Mutational analysis of a minibinder against a Bacillota 2'-5' RNA ligase

The target is a 2'-5' RNA ligase from Bacillota, or possibly one domain of it, with the sequence: MLKRCIMIFPKFENGQVIDKIREKYDPLVTHVRPHITLVFPFDSNIKTNELKNHISLVLSEVETFEVILKGITPVSSFGKYLFLNIEKGTEEIIQLHKKLYTGILEEHFPEWLKGNNFLPHMTVGSFQKEEEFQMAAEETKAVVDAFRTIVTAVSVEIIDENEDSIIELEIPLKAI

The starting design is a minibinder of 63 residues: RKEELEELFGKLLGENPGFEFISKERLVKLFKEYLKENAPELSNMTDEEVKEFMEEFSRKYMR

Predicted starting complex, target first:
């Protein structure tokens, strides 16, 4: 039984801006790189080759696409997070998310995502204390940078017992 | 029981698109009402117990 997550690991020319924010506000900064989650954490006995074959089939029809991330939105309904918003590429990410949650992954689609609830984002902060969250939310209003790249691959991570990210697979999208 | 609460909360969220953007107080109220209808034996949580549960849920499932 392995705990897995499926995500995009985008790289930006100005990625150090994101790194500095995460160093200050994200407890996961030393555990996983900046990412956009497509398939949320799940436990399964799925073999690496079975997962590779499924994802490769999905991605064989998905062309590379541009993403632009811009603007930080504080979110506090059921946790305390800073989300870096997807300004461009949202629909492509939603379609990728939906296509991945088919076949052998369909049974792992969580109840909380039903009803078209998937909100693509990159988490750049997480908090337990309201005061820290409020201060960070105010301070990050000044972050107006745009983060632009081309999404070329989808990665599978194994999340170990220390919450560290072990990259199991990296599978390319279809080249244009 | 914690696993049962997680399952029920997940269902509530699935029924409420845009849940990330409603107030924590509104979500607490919705969940407490949901528990009264669907699992009365779990419905006696205080608002603070519900908030703590919701933050634990988010840490487990938000990657």
């Amino acid at each position: 039984m392995l705990k897995r997550c499926i995500m995009i690991f985008p790289k930006f020319e100005n990625g150090q801006v994101i790194d500095k924010i995460r160093e200050k506000y994200d407890p996961l900064v030393t555990h996983v790189r900046p990412h956009i989650t497509l398939v949320f954490p799940f436990d399964s006995n799925i073999k690496t080759n079975e997962l590779k074959n499924h994802i490769s089939l999905v991605l064989s029809e998905v062309e590379t696409f541009e993403v632009i991330l811009k603007g930080i939105t504080p979110v506090s309904s059921f946790g305390k997070y800073l989300f870096l918003n997807i300004e461009k590429g949202t629909e492509e990410i939603i379609q990728l998310h939906k296509k991945l949650y088919t076949g052998i992954l369909e049974e792992h689609f969580p109840e909380w995502l039903k009803g078209n609830n998937f909100l693509p984002h990159m988490t750049v902060g997480s908090f337990q204390k309201e005061e820290e969250f409020q201060m960070a939310a105010e301070e990050t209003k000044a972050v107006v940078d745009a983060f632009r790249t081309i999404v070329t691959a989808v990665s599978v991570e194994i999340i170990d017992e220390n919450e560290d990210s072990i990259i199991e697979l990296e599978i390319p999208l279809k080249a244009i | 029981r914690k696993e049962e609460l997680e399952e029920l909360f997940g269902k509530l969220l699935g029924e409420n698109p845009g849940f990330e953007f409603i107030s924590k107080e509104r979500l607490v109220k919705l969940f407490k009402e949901y528990l009264k209808e669907n699992a009365p034996e779990l419905s006696n949580m205080t608002d603070e117990e519900v908030k703590e549960f919701m933050e634990e849920f988010s840490r487990k499932y938000m990657r």

The site includes a target loop bearing S77 and F78, the nearby strand residues V75, K80, Y81 and F83, and a stretch from E111 and W112 to N117 and L119. The binder meets this surface with three helices and the loop after helix 1, while its C-terminus reaches toward target H35, T37 and E157. All structures and binding effects described here are computational estimates that experiments would have to confirm. Each mutant is made from, and compared with, the best design so far, called the template.

The first mutant carries G10A in helix 1, where glycine forms a backbone-to-backbone hydrogen bond with target W112. The mutation is predicted to be neutral and is not kept. Alanine lies against target E111 and W112 but loses the hydrogen bond, so the gain and the loss may roughly cancel.

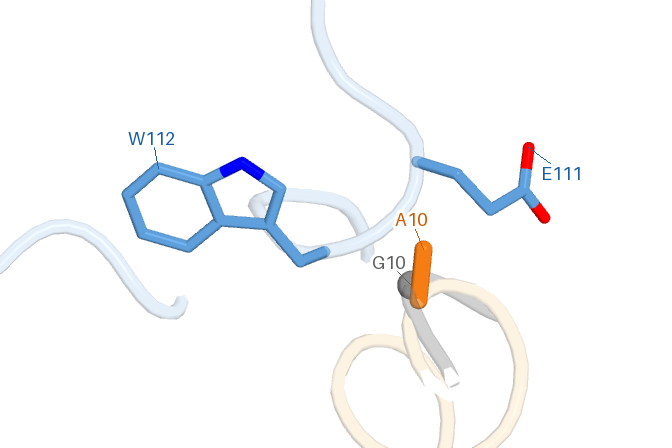
G10A beside target E111 and W112, with the old residue in gray, the new one in orange and target residues in blue. The close-ups each come from a single predicted structure, whose polar contacts are dashed; only those that persist from model to model count as bonds in the text.

L13I alters a helix 1 leucine that rests on target W112 and hydrogen bonds through its backbone to target N117. This mutant scores about level with the template, which stays unchanged. Isoleucine preserves both contacts, probably because it matches leucine in size and hydrophobicity, although binder G10 loses its bond to target W112.

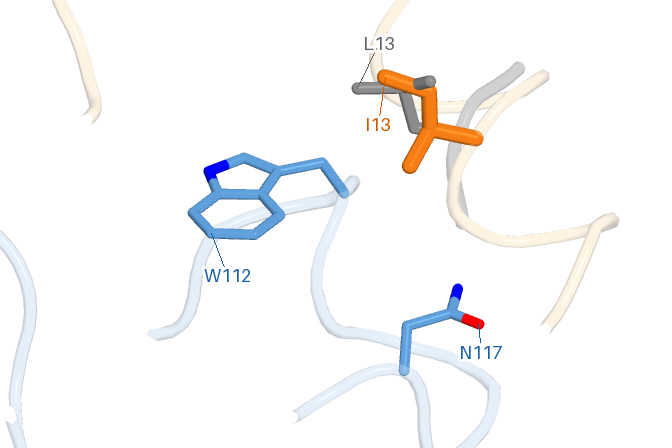
L13I with target W112 and N117.

In helix 3, Y61N replaces a tyrosine that only grazes target F40, P41 and W112. The mutation is predicted to be beneficial and enters the template. Asparagine both hydrogen bonds to target W112 and sits against it, while binder F19 loses contact with target N117. A compact polar side chain seems able to engage the tryptophan where a large ring cannot.

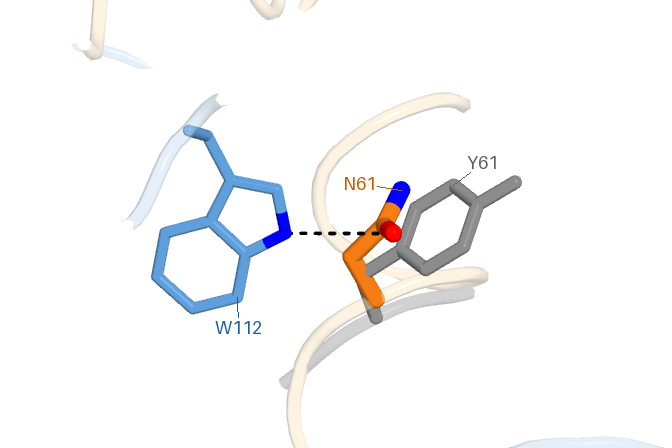
Y61N next to target W112.

The neighbouring binder residue K60, which has only a marginal contact with target P41, is changed in K60W. The mutant comes out behind in the prediction. Tryptophan finds no lasting partner on the target, and binder M62 leaves target F78, though binder F19 regains target N117. The added bulk may disturb the end of helix 3 for little return.

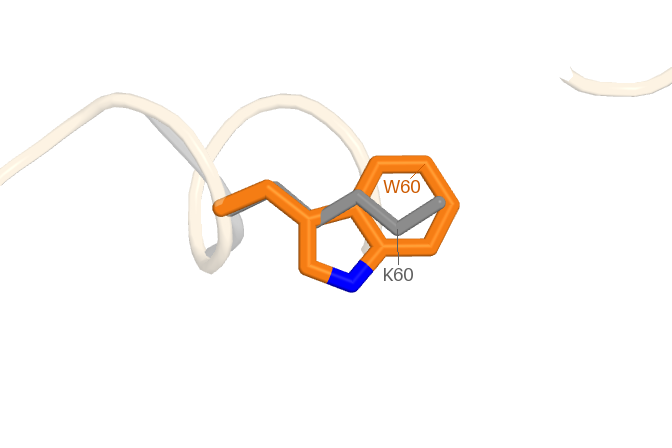
K60W, with no target residue near enough to be drawn.

K24Q changes a helix 2 lysine that touches target S77 and lies near the like charge of target K80. The mutant scores above the template and replaces it. Glutamine keeps the contact with target S77 and adds a hydrogen bond to its backbone, and binder L13 and L27 now reach target F78. Relief of repulsion and the new bond both plausibly contribute.

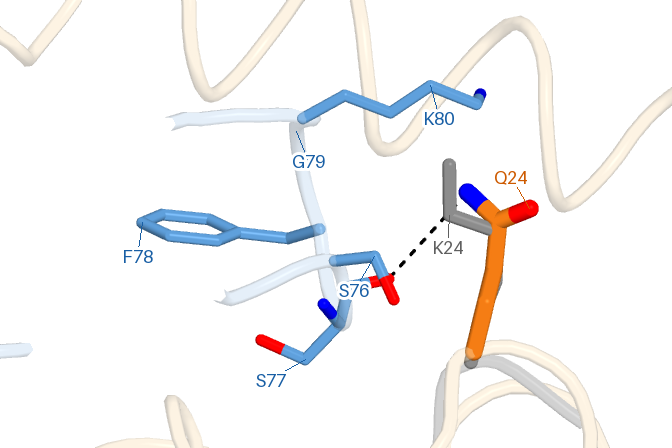
K24Q alongside the target segment from S76 to K80.

R59F and R63S are introduced together. R59, in helix 3, merely brushes target Y81. The terminal R63 lies against target C5, V32, P41 and I159, forms a salt bridge with target E157 and hydrogen bonds to the backbone of target E163, while its own backbone bonds to target H35 and T37. The double mutant is a poorer predicted binder. Phenylalanine hardly engages target Y81 and E163, serine retains only faint contact with target H35 and T37, and contacts around target S77 and F78 shift. Loss of the terminal arginine is the likelier cause, but this mutant cannot separate the two mutations.

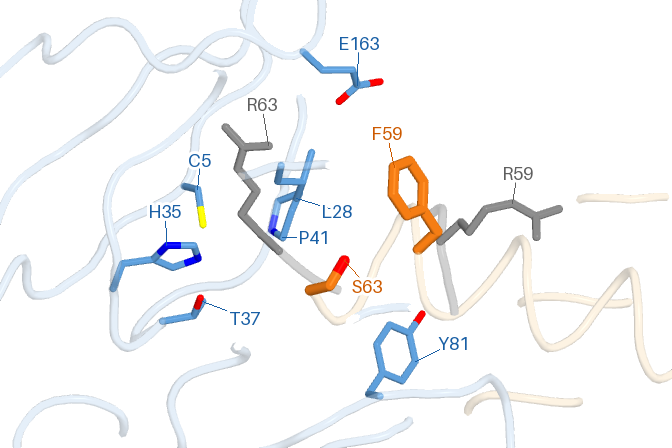
R63S and R59F with target C5, L28, H35, T37, P41, Y81 and E163.

F19H falls in the loop after helix 1, where phenylalanine lies against target F78 and W112 and its backbone hydrogen bonds to target S77. It is predicted to be deleterious. Histidine holds on to target S77 and F78 but loses W112, and the backbone bond between binder E55 and target F78 disappears. The smaller, more polar ring probably suits this aromatic surface less well.

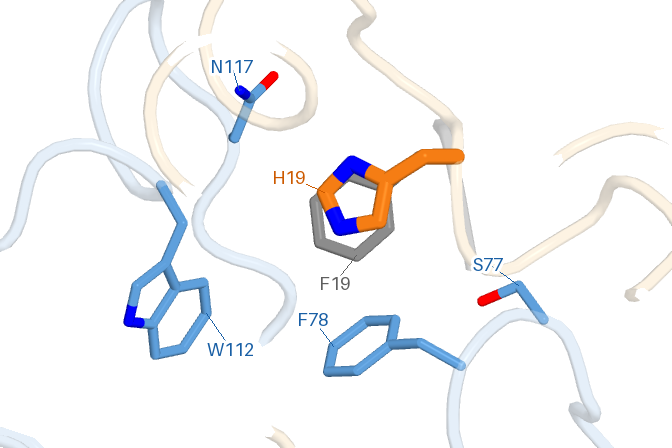
F19H among target S77, F78, W112 and N117.

R63H exchanges the terminal arginine, the salt-bridge partner of target E157, on its own. The mutant scores below the template. Histidine keeps the backbone bonds to target H35 and T37 and much of the packing, but it loses target V32 and E163 and offers E157 only a hydrogen bond. Being shorter and mostly uncharged, it apparently lacks the reach and charge that suit this pocket.

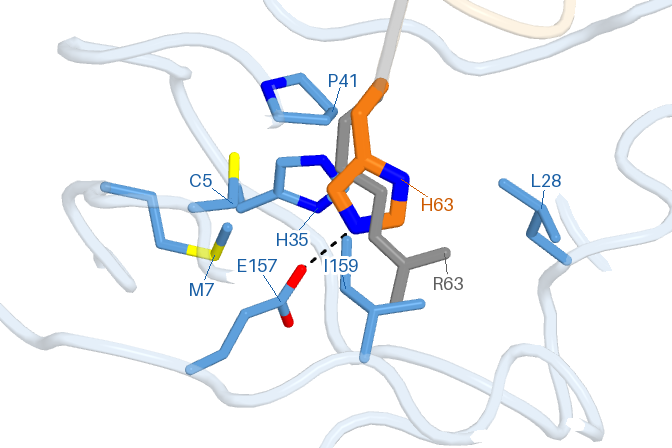
R63H surrounded by target C5, M7, L28, H35, P41, E157 and I159.

L13V shortens the helix 1 leucine, which in this template touches target F78 as well as W112 and N117. The mutation is predicted to be strongly harmful. Valine no longer reaches target F78, and other losses include the contact of binder F19 with target W112. Since isoleucine, also branched at the beta carbon, is tolerated in the starting design, reduced size is a likelier cause than branching, although the templates differ.

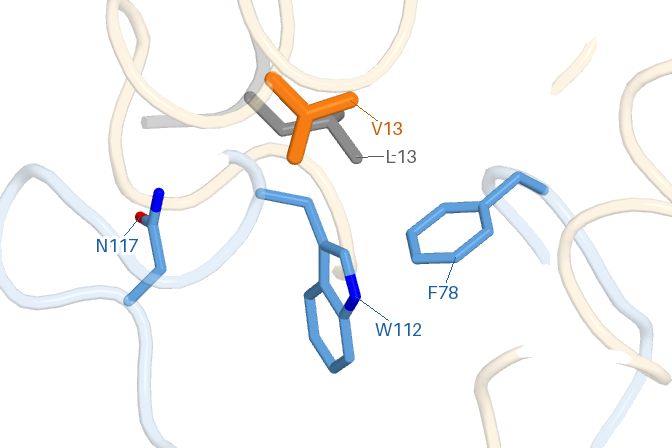
L13V with target F78, W112 and N117.

The next mutant combines E20I and M54L. In the template, the loop residue E20 touches only target L119, and M54 in helix 3 rests on target F78. The pair comes out ahead in the prediction, and both mutations are carried forward. Isoleucine settles against target V75, F78 and F83, with a hydrogen bond from its backbone to target S77, while leucine keeps the methionine's contact. Target N117 also trades binder G14 for G18 and F19. Covering a hydrophobic patch with a nonpolar side chain is a plausible source of the gain, though neither mutation is tested alone.

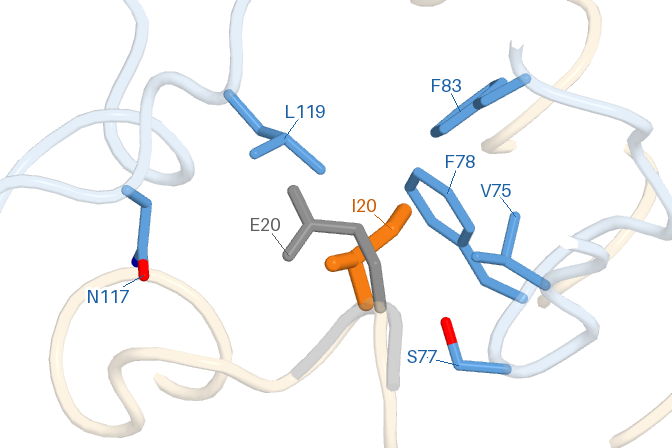
E20I with target V75, S77, F78, F83, N117 and L119.

L27S and F57Q together replace a helix 2 leucine that contacts target S77 and F78 and a helix 3 phenylalanine that contacts target F78 and W112. This mutant scores far below the template. Serine hydrogen bonds to the backbone of target S77 but loses F78, glutamine makes no stable contact, and binder F19 parts from target W112 and N117. New hydrogen bonds seem unable to repay the lost hydrophobic packing, although each mutation's share is unknown.

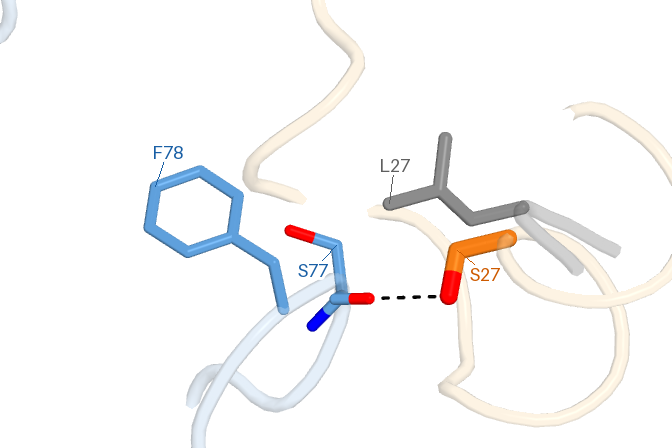
L27S beside target S77 and F78.

I20S substitutes the loop isoleucine that covers target V75, F78 and F83. The result is a poorer predicted binder. Serine only skims target S77, and binder F21 also loses target V75. This single mutation supports the inference that nonpolar bulk is useful at position 20.

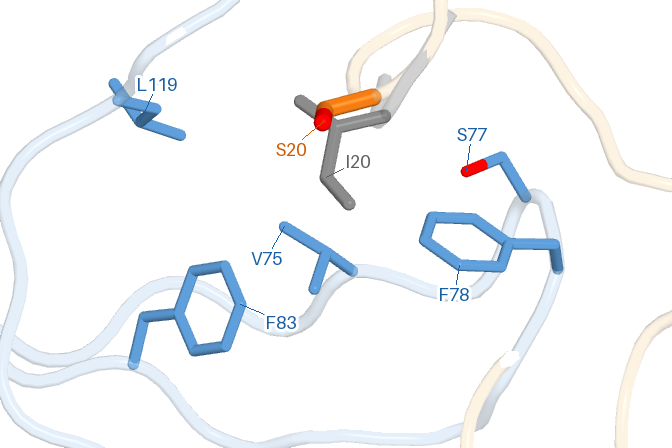
I20S with target V75, S77, F78, F83 and L119.

G10A and F19H are now combined, altering the glycine bonded to the backbone of target W112 and the phenylalanine lying against target F78, W112 and N117. Together they are predicted to be strongly deleterious. Alanine touches only target E111, histidine keeps target S77, F78 and N117, and binder I20 loses its bond to target S77. Neither mutated position now engages target W112, which may explain the size of the penalty.

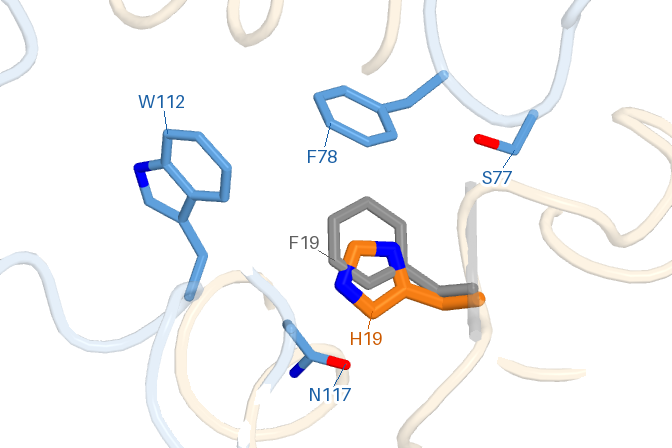
F19H in the double mutant, with target S77, F78, W112 and N117.

F19H is then made alone in the same template, starting from the same phenylalanine contacts. It comes out behind in the prediction, though less severely than the pair. Histidine retains target S77 and N117 but loses both aromatic partners, again suggesting a need for a nonpolar ring. The comparison implies that G10A, predicted to be harmless in the starting design, carries a cost alongside F19H.

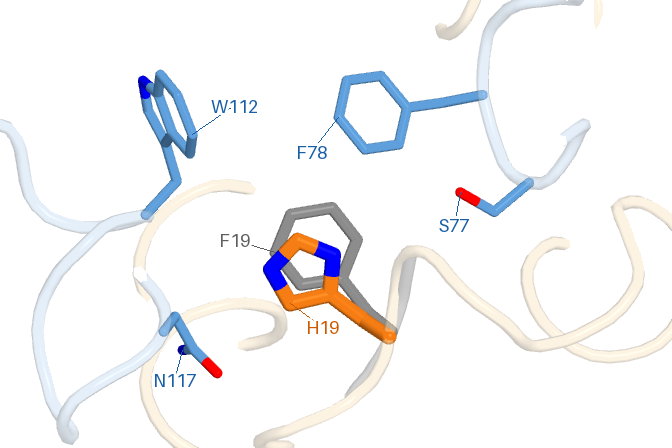
F19H as a single mutation, with target S77, F78, W112 and N117.

S58G removes a helix 3 side chain that touches target F78 and hydrogen bonds to target Y81. The mutation is predicted to be harmful. Glycine bonds to target Y81 through its backbone, but target F78 loses its contacts with this position and with binder L27, as well as its backbone bond to binder E55. The flexibility of glycine may loosen the helix where it meets the target loop.

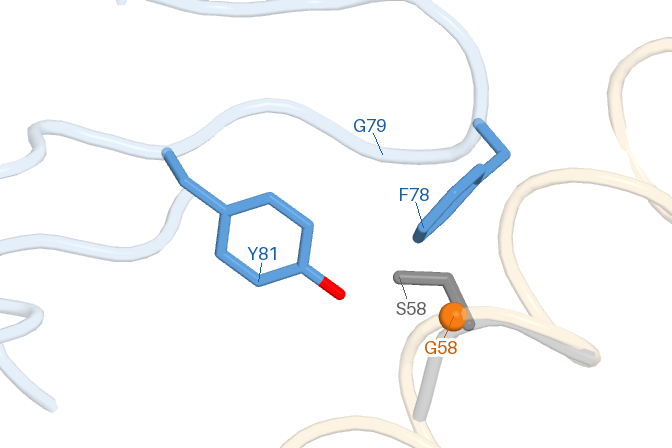
S58G near target F78, G79 and Y81.

F19R puts arginine in place of the loop phenylalanine that rests on target F78, W112 and N117. The mutant is a much poorer predicted binder. Arginine has no persistent contact with the target, binder I20 leaves target V75 and F83, and binder L13 leaves target F78. A charge is probably too costly to bury here, and the loop appears to shift, bringing binder P17 against target G115.

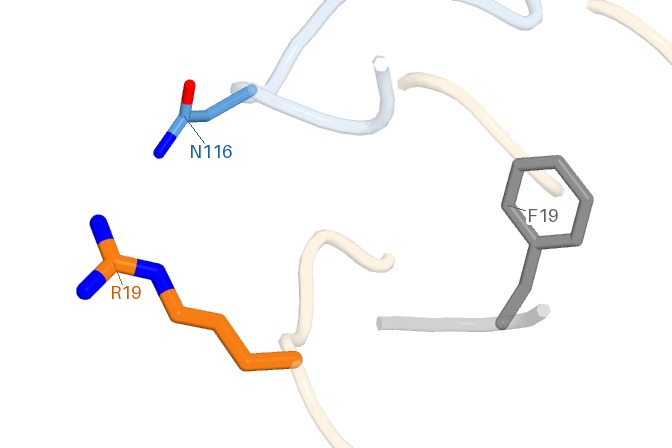
F19R near target N116, with the old binder superimposed on the new pose.

R63Y replaces the terminal arginine that lies among target C5, V32, P41 and I159 and pairs with target E157. It scores below the template. Tyrosine packs more widely, reaching target M7 and L28, but a hydrogen bond replaces the salt bridge, and the bonds to target H35 and E163 are lost. As with histidine, packing seems an inadequate substitute for arginine's charge and hydrogen bonding.

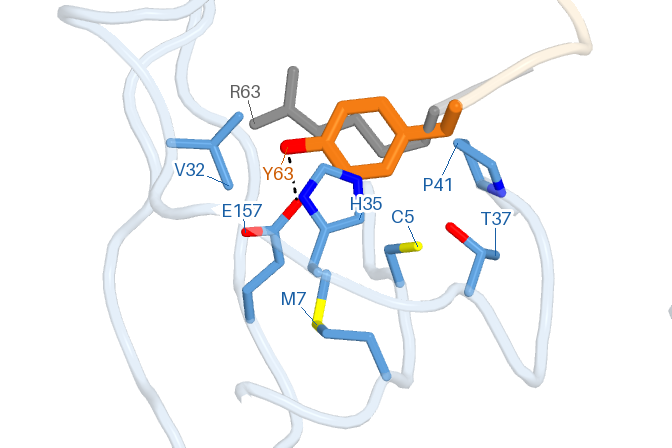
R63Y among target C5, M7, V32, H35, T37, P41 and E157.

F19N introduces a small amide where phenylalanine meets target S77, F78, W112 and N117. This mutant falls far behind in the prediction. Asparagine fails to hold any of these residues, and binder I20 again loses target V75 and F83, despite new hydrogen bonds elsewhere. The resemblance to F19R suggests that the phenyl ring also positions its neighbour in the loop.

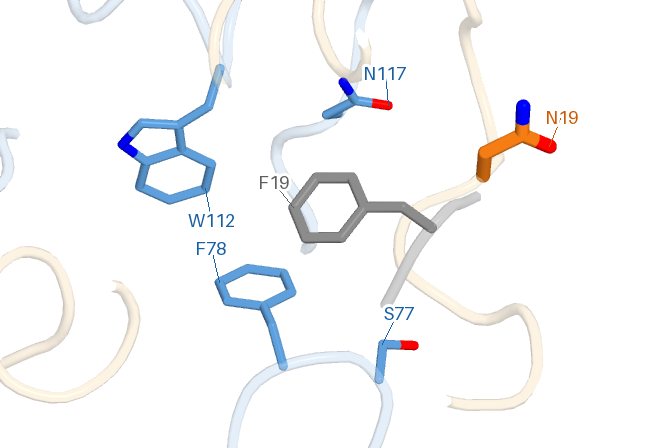
F19N with target S77, F78, W112 and N117.

N61F exchanges the helix 3 asparagine that touches and hydrogen bonds to target W112. The mutation is predicted to be deleterious. Like the original tyrosine, phenylalanine makes only glancing contact with target F40, P41 and W112, which supports a preference for the small amide. Binder Q24 also loses its bond to target S77, as in several other mutants, an indirect change that the local contacts do not explain.

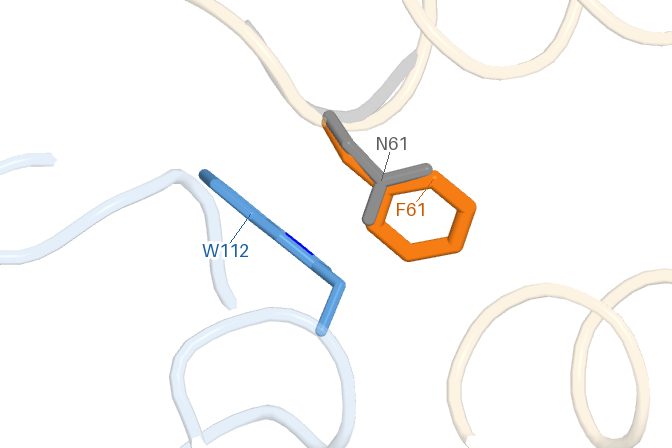
N61F next to target W112.

The best design overall carries E20I, K24Q, M54L and Y61N. It is a far better predicted binder than the starting design, and its interface is modelled with confidence. Its sequence is: RKEELEELFGKLLGENPGFIFISQERLVKLFKEYLKENAPELSNMTDEEVKEFLEEFSRKNMR

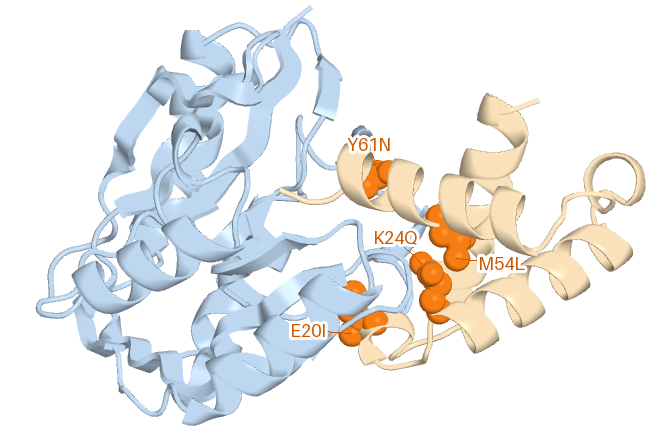
The final complex, with the target in pale blue, the binder in pale orange and side chains that differ from the start as orange spheres.

Against this target, the predictions favor a hydrophobic enclosure of F78, built from binder F9, L13, F19, I20, L27, L54, F57 and M62, with L13, F19, F57 and M62 also reaching target W112. Phenylalanine at binder position 19 is preferred to every replacement tried. Position 13 appears to need a side chain of leucine's size, and position 20 a nonpolar one that covers target V75 and F83.

Around this core, the predictions favor polar binder residues with specific partners: a neutral glutamine at 24 for the backbone of target S77, serine at 58 for target Y81, asparagine at 61 for target W112, and arginine at 63 for target E157. They disfavor polar or charged residues at binder position 19, valine at 13, serine at 20, and polar replacement of 27 and 57 together. They also argue against lysine at 24 near target K80, glycine at 58, and aromatic side chains at 60, 61 and 63, even where a ring touches more of the target.